Designing a minibinder against translation initiation factor eIF4E

The surface that the binder covered on this target, translation initiation factor eIF4, subunit E, type 1, from Rhodymeniophycidae, was a largely hydrophobic patch of helices bordered by loops. The 63-residue binder lay against it mainly through its second and third helices. All structures and binding outcomes described here came from computation, and none was measured.

Target sequence: MTENTSASKSGEQKTHPLQFKWTLWHDIVNRSSYGANLREVASFDTVEDFWAVFNNLMEPSRLPRNNTYNLFKYGIEPKWEDKQNTNGGEWRLPLPNSYKDQLDKYWLNTLLTVLGEGFGPEESDDISGIVLNIKSGKDRLAIWTKSALSADLQMRIGQRWKKTVSITHEIEYISFKDAMGGARRGSSRYRIE

Starting binder sequence: MVIDFEEGETADEFFERYKDYDPQYLALIALVIARRMQKSGDPEVSEVGEELVERYLELLEEE

Predicted complex (target, then binder):
């Protein structure tokens, strides 16, 4: 045999590892019963496995009302009560239902940027996850972060989110503790027009 | 099939070499590669990684 074993050695890396493992959850808010409809769809830690999952998801524009996708770092539940979220908050993009095509684009481009740590290493370490809510009136896309009171860090995340994804709508940052404390409705800690 | 950055390649050369791929599919791979380069500890490699991130941002804006 003239062929050596170099092919078996040199061709074994076939995936592109992500920096973190992530879990995708799907939730359907049920108005008639409080069933835990929150379901873990999949976990993944490679680009290839992400696409395998994403290619089988219904686009946000086709999701029925009350559906939610949550993509969170492995081990963080998509709930503000999780200890890694309690001191955090969210950058929130409300989007009128007439903008469904933009929502699909914003959803995917936000996922790509977050999964690839495109905001930067310090920013990526503070991100807990991404939440998509389909609602009557306005849909919501959000980036959840761990450190609501770190103003410079949150402003960098929000500004880079708008720029990277070409979001033209205003976004606002809501601290989870402020919301739980009964602060005035509509109060945000930060805002980017 | 394995998409990867070749030694000495510029960001523009990388994207030209893979121009027939779906841009969004390529973009996440490029960003992951750029991150690996930025963590290498080599300033020259890290600088190419920064260029890949910048090119990634331009691809998103063109969409």
């Amino acid at each position: 045999m003239t062929e050596n074993t170099s092919a078996s050695k040199s061709g074994e890396q076939k995936t592109h590892p992500l920096q973190f493992k992530w879990t995708l959850w799907h939730d359907i808010v049920n108005r008639s019963s409080y069933g835990a409809n929150l379901r873990e769809v999949a976990s993944f830690d490679t680009v290839e496995d992400f696409w395998a999952v994403f290619n089988n998801l219904m686009e946000p524009s086709r999701l029925p009302r009350n559906n939610t996708y949550n993509l969170f770092k492995y081990g963080i539940e998509p709930k503000w009560e999780d200890k890694q979220n309690t001191n955090g908050g969210e950058w929130r993009l409300p989007l009128p239902n007439s903008y469904k095509d933009q929502l699909d684009k914003y959803w995917l481009n936000t996922l790509l940027t977050v999964l690839g740590e495109g905001f930067g290493p310090e920013e990526s370490d503070d991100i807990s996850g991404i939440v998509l809510n389909i609602k009557s009136g306005k849909d919501r896309l959000a980036i959840w972060t761990k450190s609501a009171l770190s103003a410079d860090l949150q402003m960098r995340i929000g500004q880079r989110w708008k720029k990277t994804v070409s979001i033209t709508h205003e976004i606002e940052y809501i601290s989870f503790k402020d919301a739980m404390g009964g602060a005035r409705r509509g109060s945000s800690r930060y805002r980017i027009e | 099939m394995v998409i990867d950055f070749e030694e000495g390649e510029t960001a523009d050369e990388f994207f030209e070499r893979y121009k027939d791929y779906d841009p969004q599919y390529l973009a996440l791979i490029a960003l992951v590669i750029a991150r690996r380069m930025q963590k290498s500890g080599d300033p020259e490699v890290s600088e190419v990684g920064e260029e890949l991130v910048e090119r990634y941002l331009e691809l998103l804006e063109e969409e």

1. The mutant with I3->T and K39->Y was predicted to bind more weakly than the starting design. In the binder's opening loop, I3 had made a backbone hydrogen bond to target H16, whereas threonine only grazed target K14 and binder D4 took over the bonding to H16. On helix 2, tyrosine lost the lysine's hydrogen bond to target Q19. Either edit could have been responsible, and neither was kept.

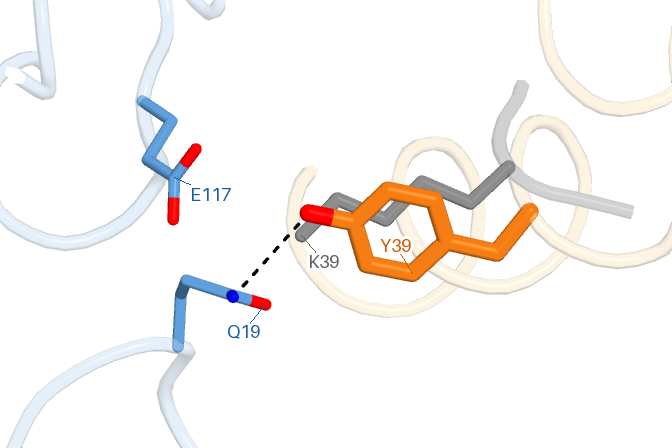
K39->Y beside target Q19 and E117, with the old side chain in gray, the new one in orange and target residues in blue. Only one of the repeated predictions is pictured each time, with dashes for its possible hydrogen bonds; only those that persist from model to model count as bonds in the text.

2. Pairing L28->F with K39->R, both on helix 2, was predicted to strengthen binding. Phenylalanine kept the leucine's contacts with target V47, F50, L112 and L115 and also reached W51. Arginine replaced the hydrogen bond to target Q19 with packing against Q19 and P121 and salt bridges to E117 and D125. Both fuller hydrophobic packing and charge pairing could have helped, so the credit could not be divided. This mutant became the best design so far.

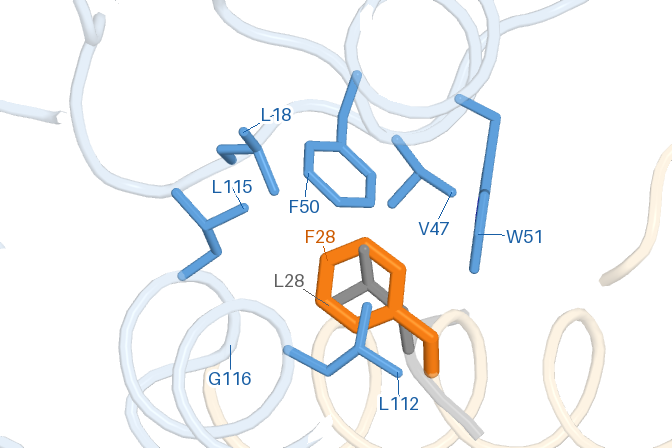
L28->F among target L18, V47, F50, W51, L112, L115 and G116.

3. I3->D gave a poorer predicted binder than the best design so far. The backbone hydrogen bond to target H16 disappeared, aspartate only brushed target P17, and binder Q24 lost its packing on target L108. Since aspartate has the same backbone groups as isoleucine, the side chain probably mattered by positioning the loop. I3 was retained.

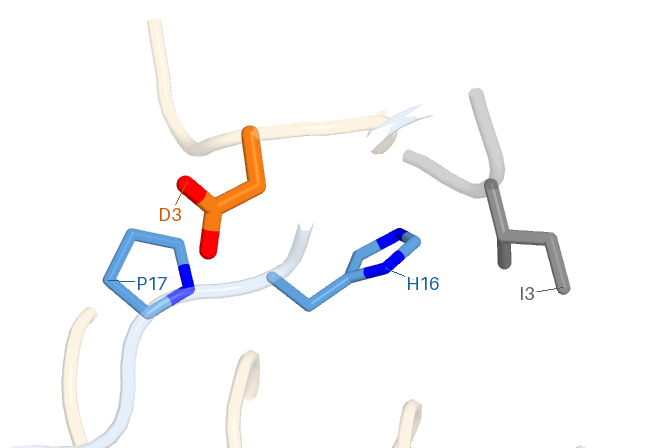
I3->D near target H16 and P17, with the old binder superimposed on the new pose.

4. With L57->F, on helix 3, the binder was predicted to bind more tightly. Leucine had touched only target T164, while phenylalanine also lay against T113, G118 and R160. The broader ring seemed to fill space that leucine had left open, and the edit was carried forward.

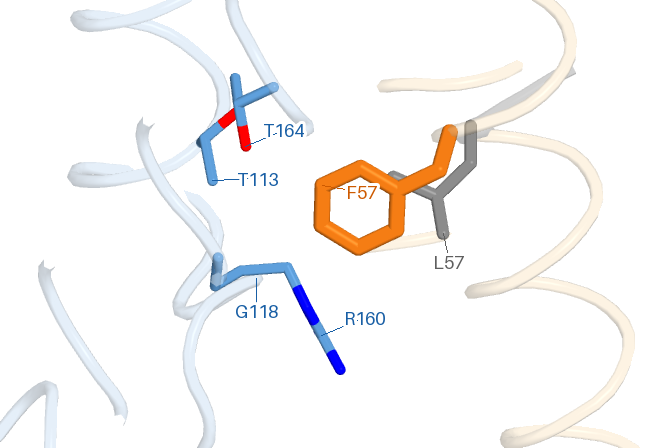
L57->F with target T113, G118, R160 and T164.

5. Y56->K was predicted to diminish binding greatly. From helix 3, the tyrosine had packed against target L112 and T113 and hydrogen-bonded to T113, including its backbone. Lysine found no lasting contact, and neighboring binder F57 lost its packing on target T113 and G118. A flexible, charged chain apparently could replace neither the ring nor its hydroxyl, and Y56 stayed.

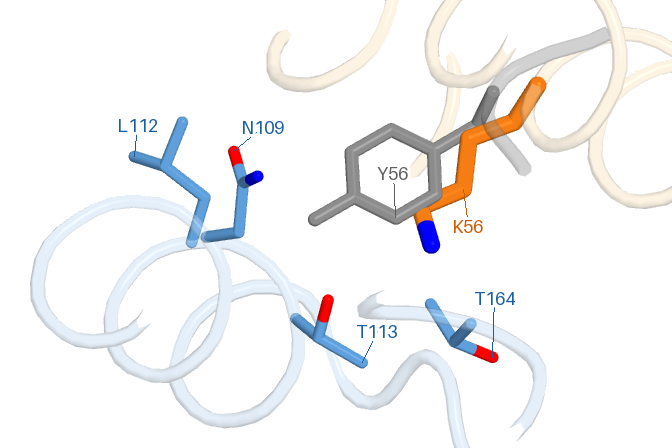
Y56->K with target N109, L112, T113 and T164.

6. The combination of I3->V and L31->F was a much poorer predicted binder. Valine preserved the backbone hydrogen bond to target H16. On helix 2, phenylalanine kept the leucine's packing against target G116 and G118 and extended to T113, while binder Y56 lost its hydrogen bonds to that threonine. The new ring may have crowded the tyrosine, although this mutant did not separate the edits. Both were discarded.

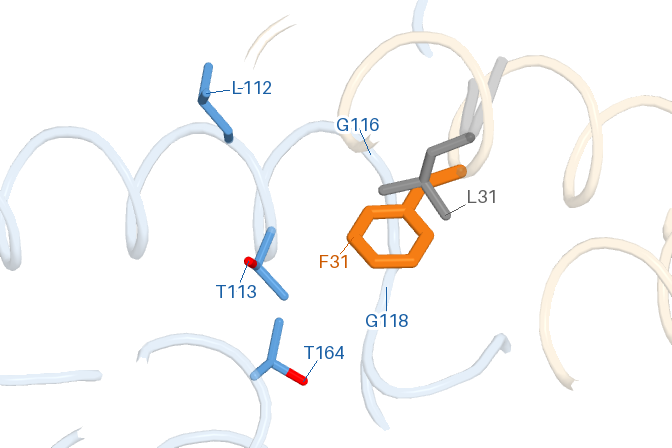
L31->F with target L112, T113, G116, G118 and T164.

7. Q24->Y, on helix 2, was predicted to boost binding. Like the glutamine, tyrosine hydrogen-bonded to target N109 and packed against L112, but it also covered L108. It probably suited this spot by offering a ring to the leucines while still supplying a polar partner for the asparagine. The edit joined the best design so far.

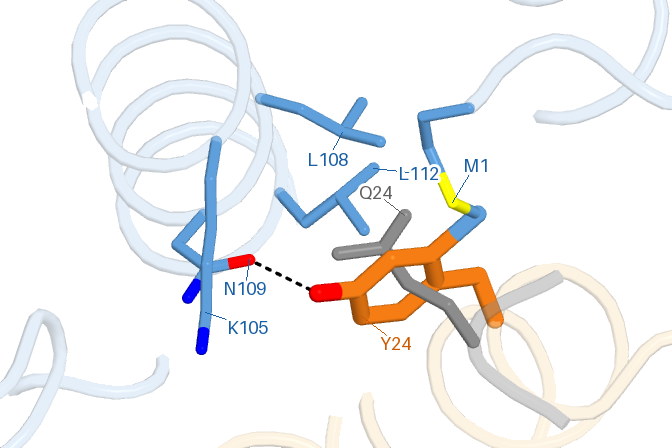
Q24->Y with target M1, K105, L108, N109 and L112.

8. V32->L together with Y56->F left predicted binding about the same. On helix 2, residue 32 moved from target V47 to L18 and G116, while F56 kept its packing on target L112 and T113 but lost the hydrogen bonds. Elsewhere, binder Y25 gained contacts with target V47 and E48, and binder F28 lost those with F50 and W51. Gains and losses may have canceled, and neither edit was adopted.

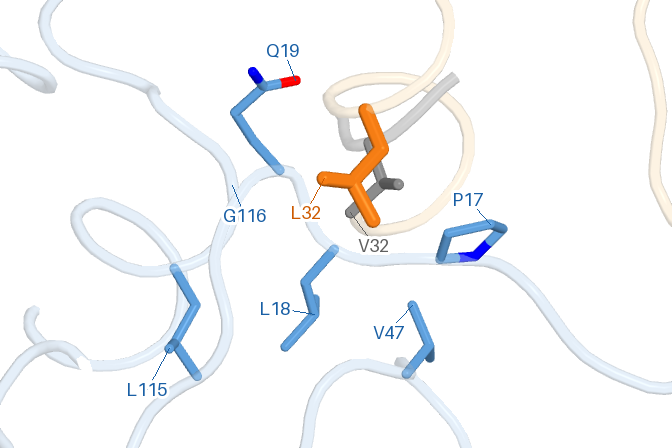
V32->L with target P17, L18, Q19, V47, L115 and G116.

9. The L31->N mutant was predicted to bind far more weakly. Asparagine made a hydrogen bond to the backbone of target G116 but gave up the leucine's packing on G116 and G118, and binder Y24 lost its hold on target L108 and N109. Glycines leave a flat stretch of backbone exposed, and leucine seemed to fit it better than either a small polar group or the ring in mutant 6. L31 remained.

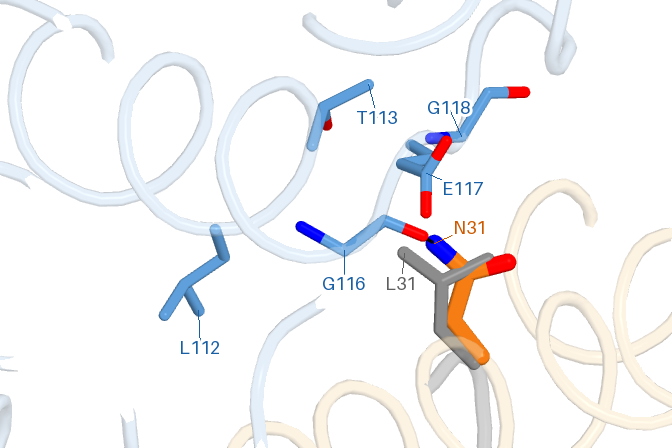
L31->N with target L112, T113, G116, E117 and G118.

10. L60->K, on helix 3, was predicted to weaken binding sharply. Lysine still packed against target N109, as leucine had, and even added a hydrogen bond to it. However, binder Y56 lost its packing on target L112, and binder F57 lost its packing on T113. The leucine may have helped seat these aromatic neighbors, so that a new hydrogen bond was poor compensation. The edit was dropped.

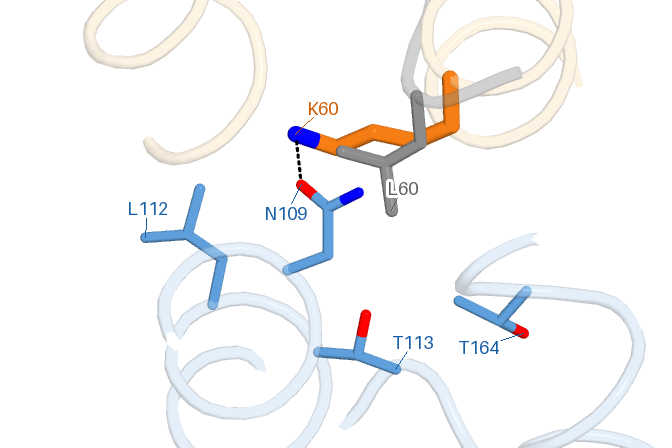
L60->K with target N109, L112, T113 and T164.

11. Making F28->H and R36->K on helix 2 brought little change in predicted binding. Histidine kept the packing against target V47, F50, L112 and L115 and met W51 with a hydrogen bond instead. Lysine lost the arginine's hydrogen bond to the backbone of target P17. The hydrophobic site appeared to tolerate a more polar ring, perhaps because that ring found a bonding partner, but the edits were not tested apart. Neither was kept.

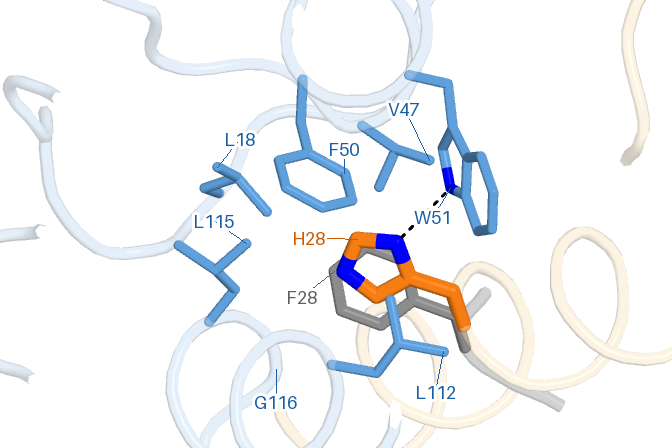
F28->H among target L18, V47, F50, W51, L112, L115 and G116.

12. E63->Q, at the binder's C-terminus, produced a better predicted binder. The glutamate had made a backbone hydrogen bond to target K105, which glutamine hardly touched. Farther away, binder F28 gained packing on target L18, binder R39 gained a hydrogen bond to Q19 but lost P121, and binder R35 no longer sat near the like charge of target R160. The local contacts did not explain the outcome, though these distant shifts may have contributed. The edit was carried forward.

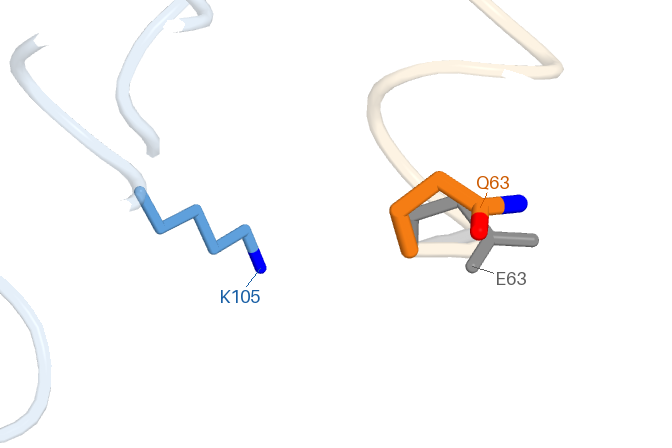
E63->Q beside target K105.

13. E6->R left predicted binding essentially unchanged. Neither side chain at this loop position made a persistent contact with the target, which probably explained why reversing the charge mattered so little. E6 was retained.

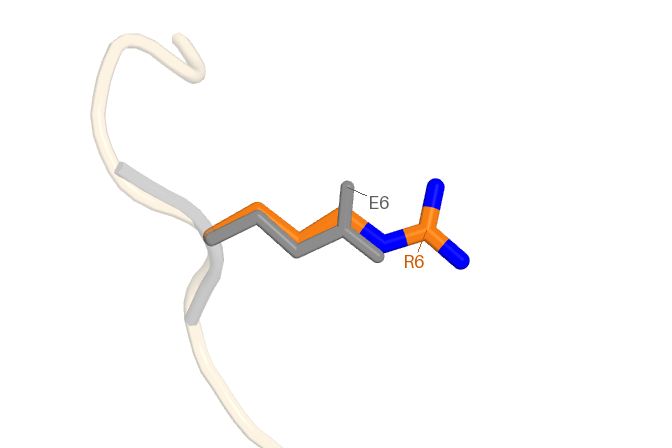
E6->R, with no target residue near enough to be drawn.

14. On its own, Y56->F was predicted to weaken binding. The ring still packed against target L112 and T113, but without the hydroxyl the hydrogen bonds to T113 were gone. Binder Y24 also lost target W51, and binder F28 lost L18. The milder penalty than with lysine suggested that ring and hydroxyl both contributed. In mutant 8, V32->L or the different background may have masked this cost. Tyrosine stayed.

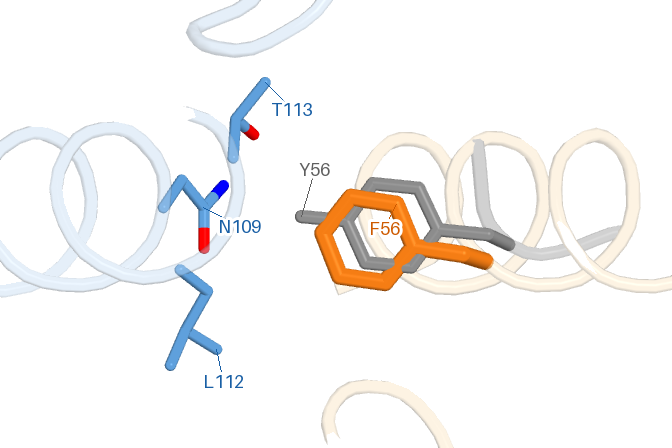
Y56->F with target N109, L112 and T113.

15. The D4->T mutant was predicted to bind about as tightly as the best design so far. Neither aspartate nor threonine at this position in the opening loop held a steady contact with the target, so there was apparently little to gain or lose. The edit was not adopted.

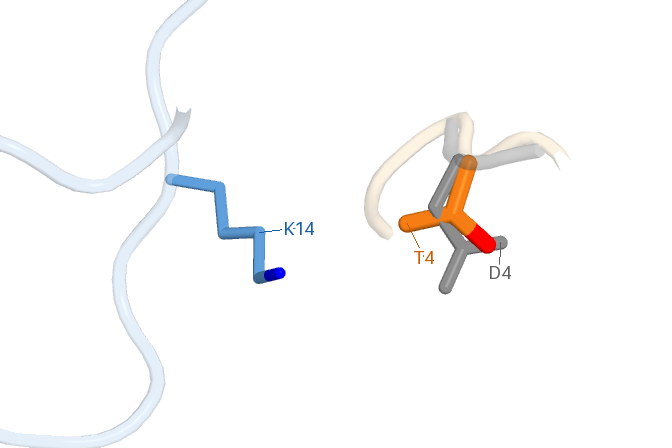
D4->T near target K14.

The best design overall was mutant 12, which carried Q24->Y, L28->F, K39->R, L57->F and E63->Q. It was a far better predicted binder than the starting design, and its interface was modelled with confidence.

Final binder sequence: MVIDFEEGETADEFFERYKDYDPYYLAFIALVIARRMQRSGDPEVSEVGEELVERYFELLEEQ

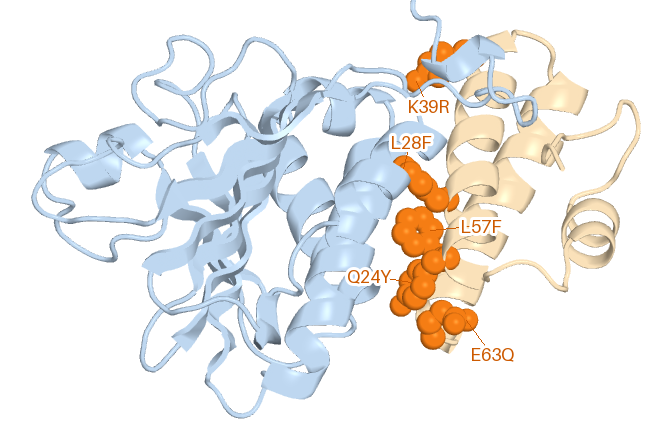
The final complex, with the target in pale blue, the binder in pale orange and the side chains that differ from the start as orange spheres.

Against this target, the predictions favored aromatic rings across the hydrophobic patch. Binder position 28 suited a ring among target V47, F50, W51, L112 and L115. Position 24 favored tyrosine over target L108 and L112, with a hydrogen bond to N109, and position 57 favored phenylalanine against T113, G118 and R160. Position 56 called for tyrosine, whose ring and hydroxyl both engaged target T113. Leucine was preferred at 31, over the target's glycines, and at 60, beside N109.

Around the edge, the best design had isoleucine at binder position 3, with its backbone bonded to target H16, arginines at 35 and 39 engaging target E117, and neutral glutamine at 63. The predictions argued against lysine at 56 or 60, asparagine at 31, aspartate at 3 and, less certainly, a bulky ring at 31. At both 31 and 60, gaining a hydrogen bond did not make up for the packing that was lost.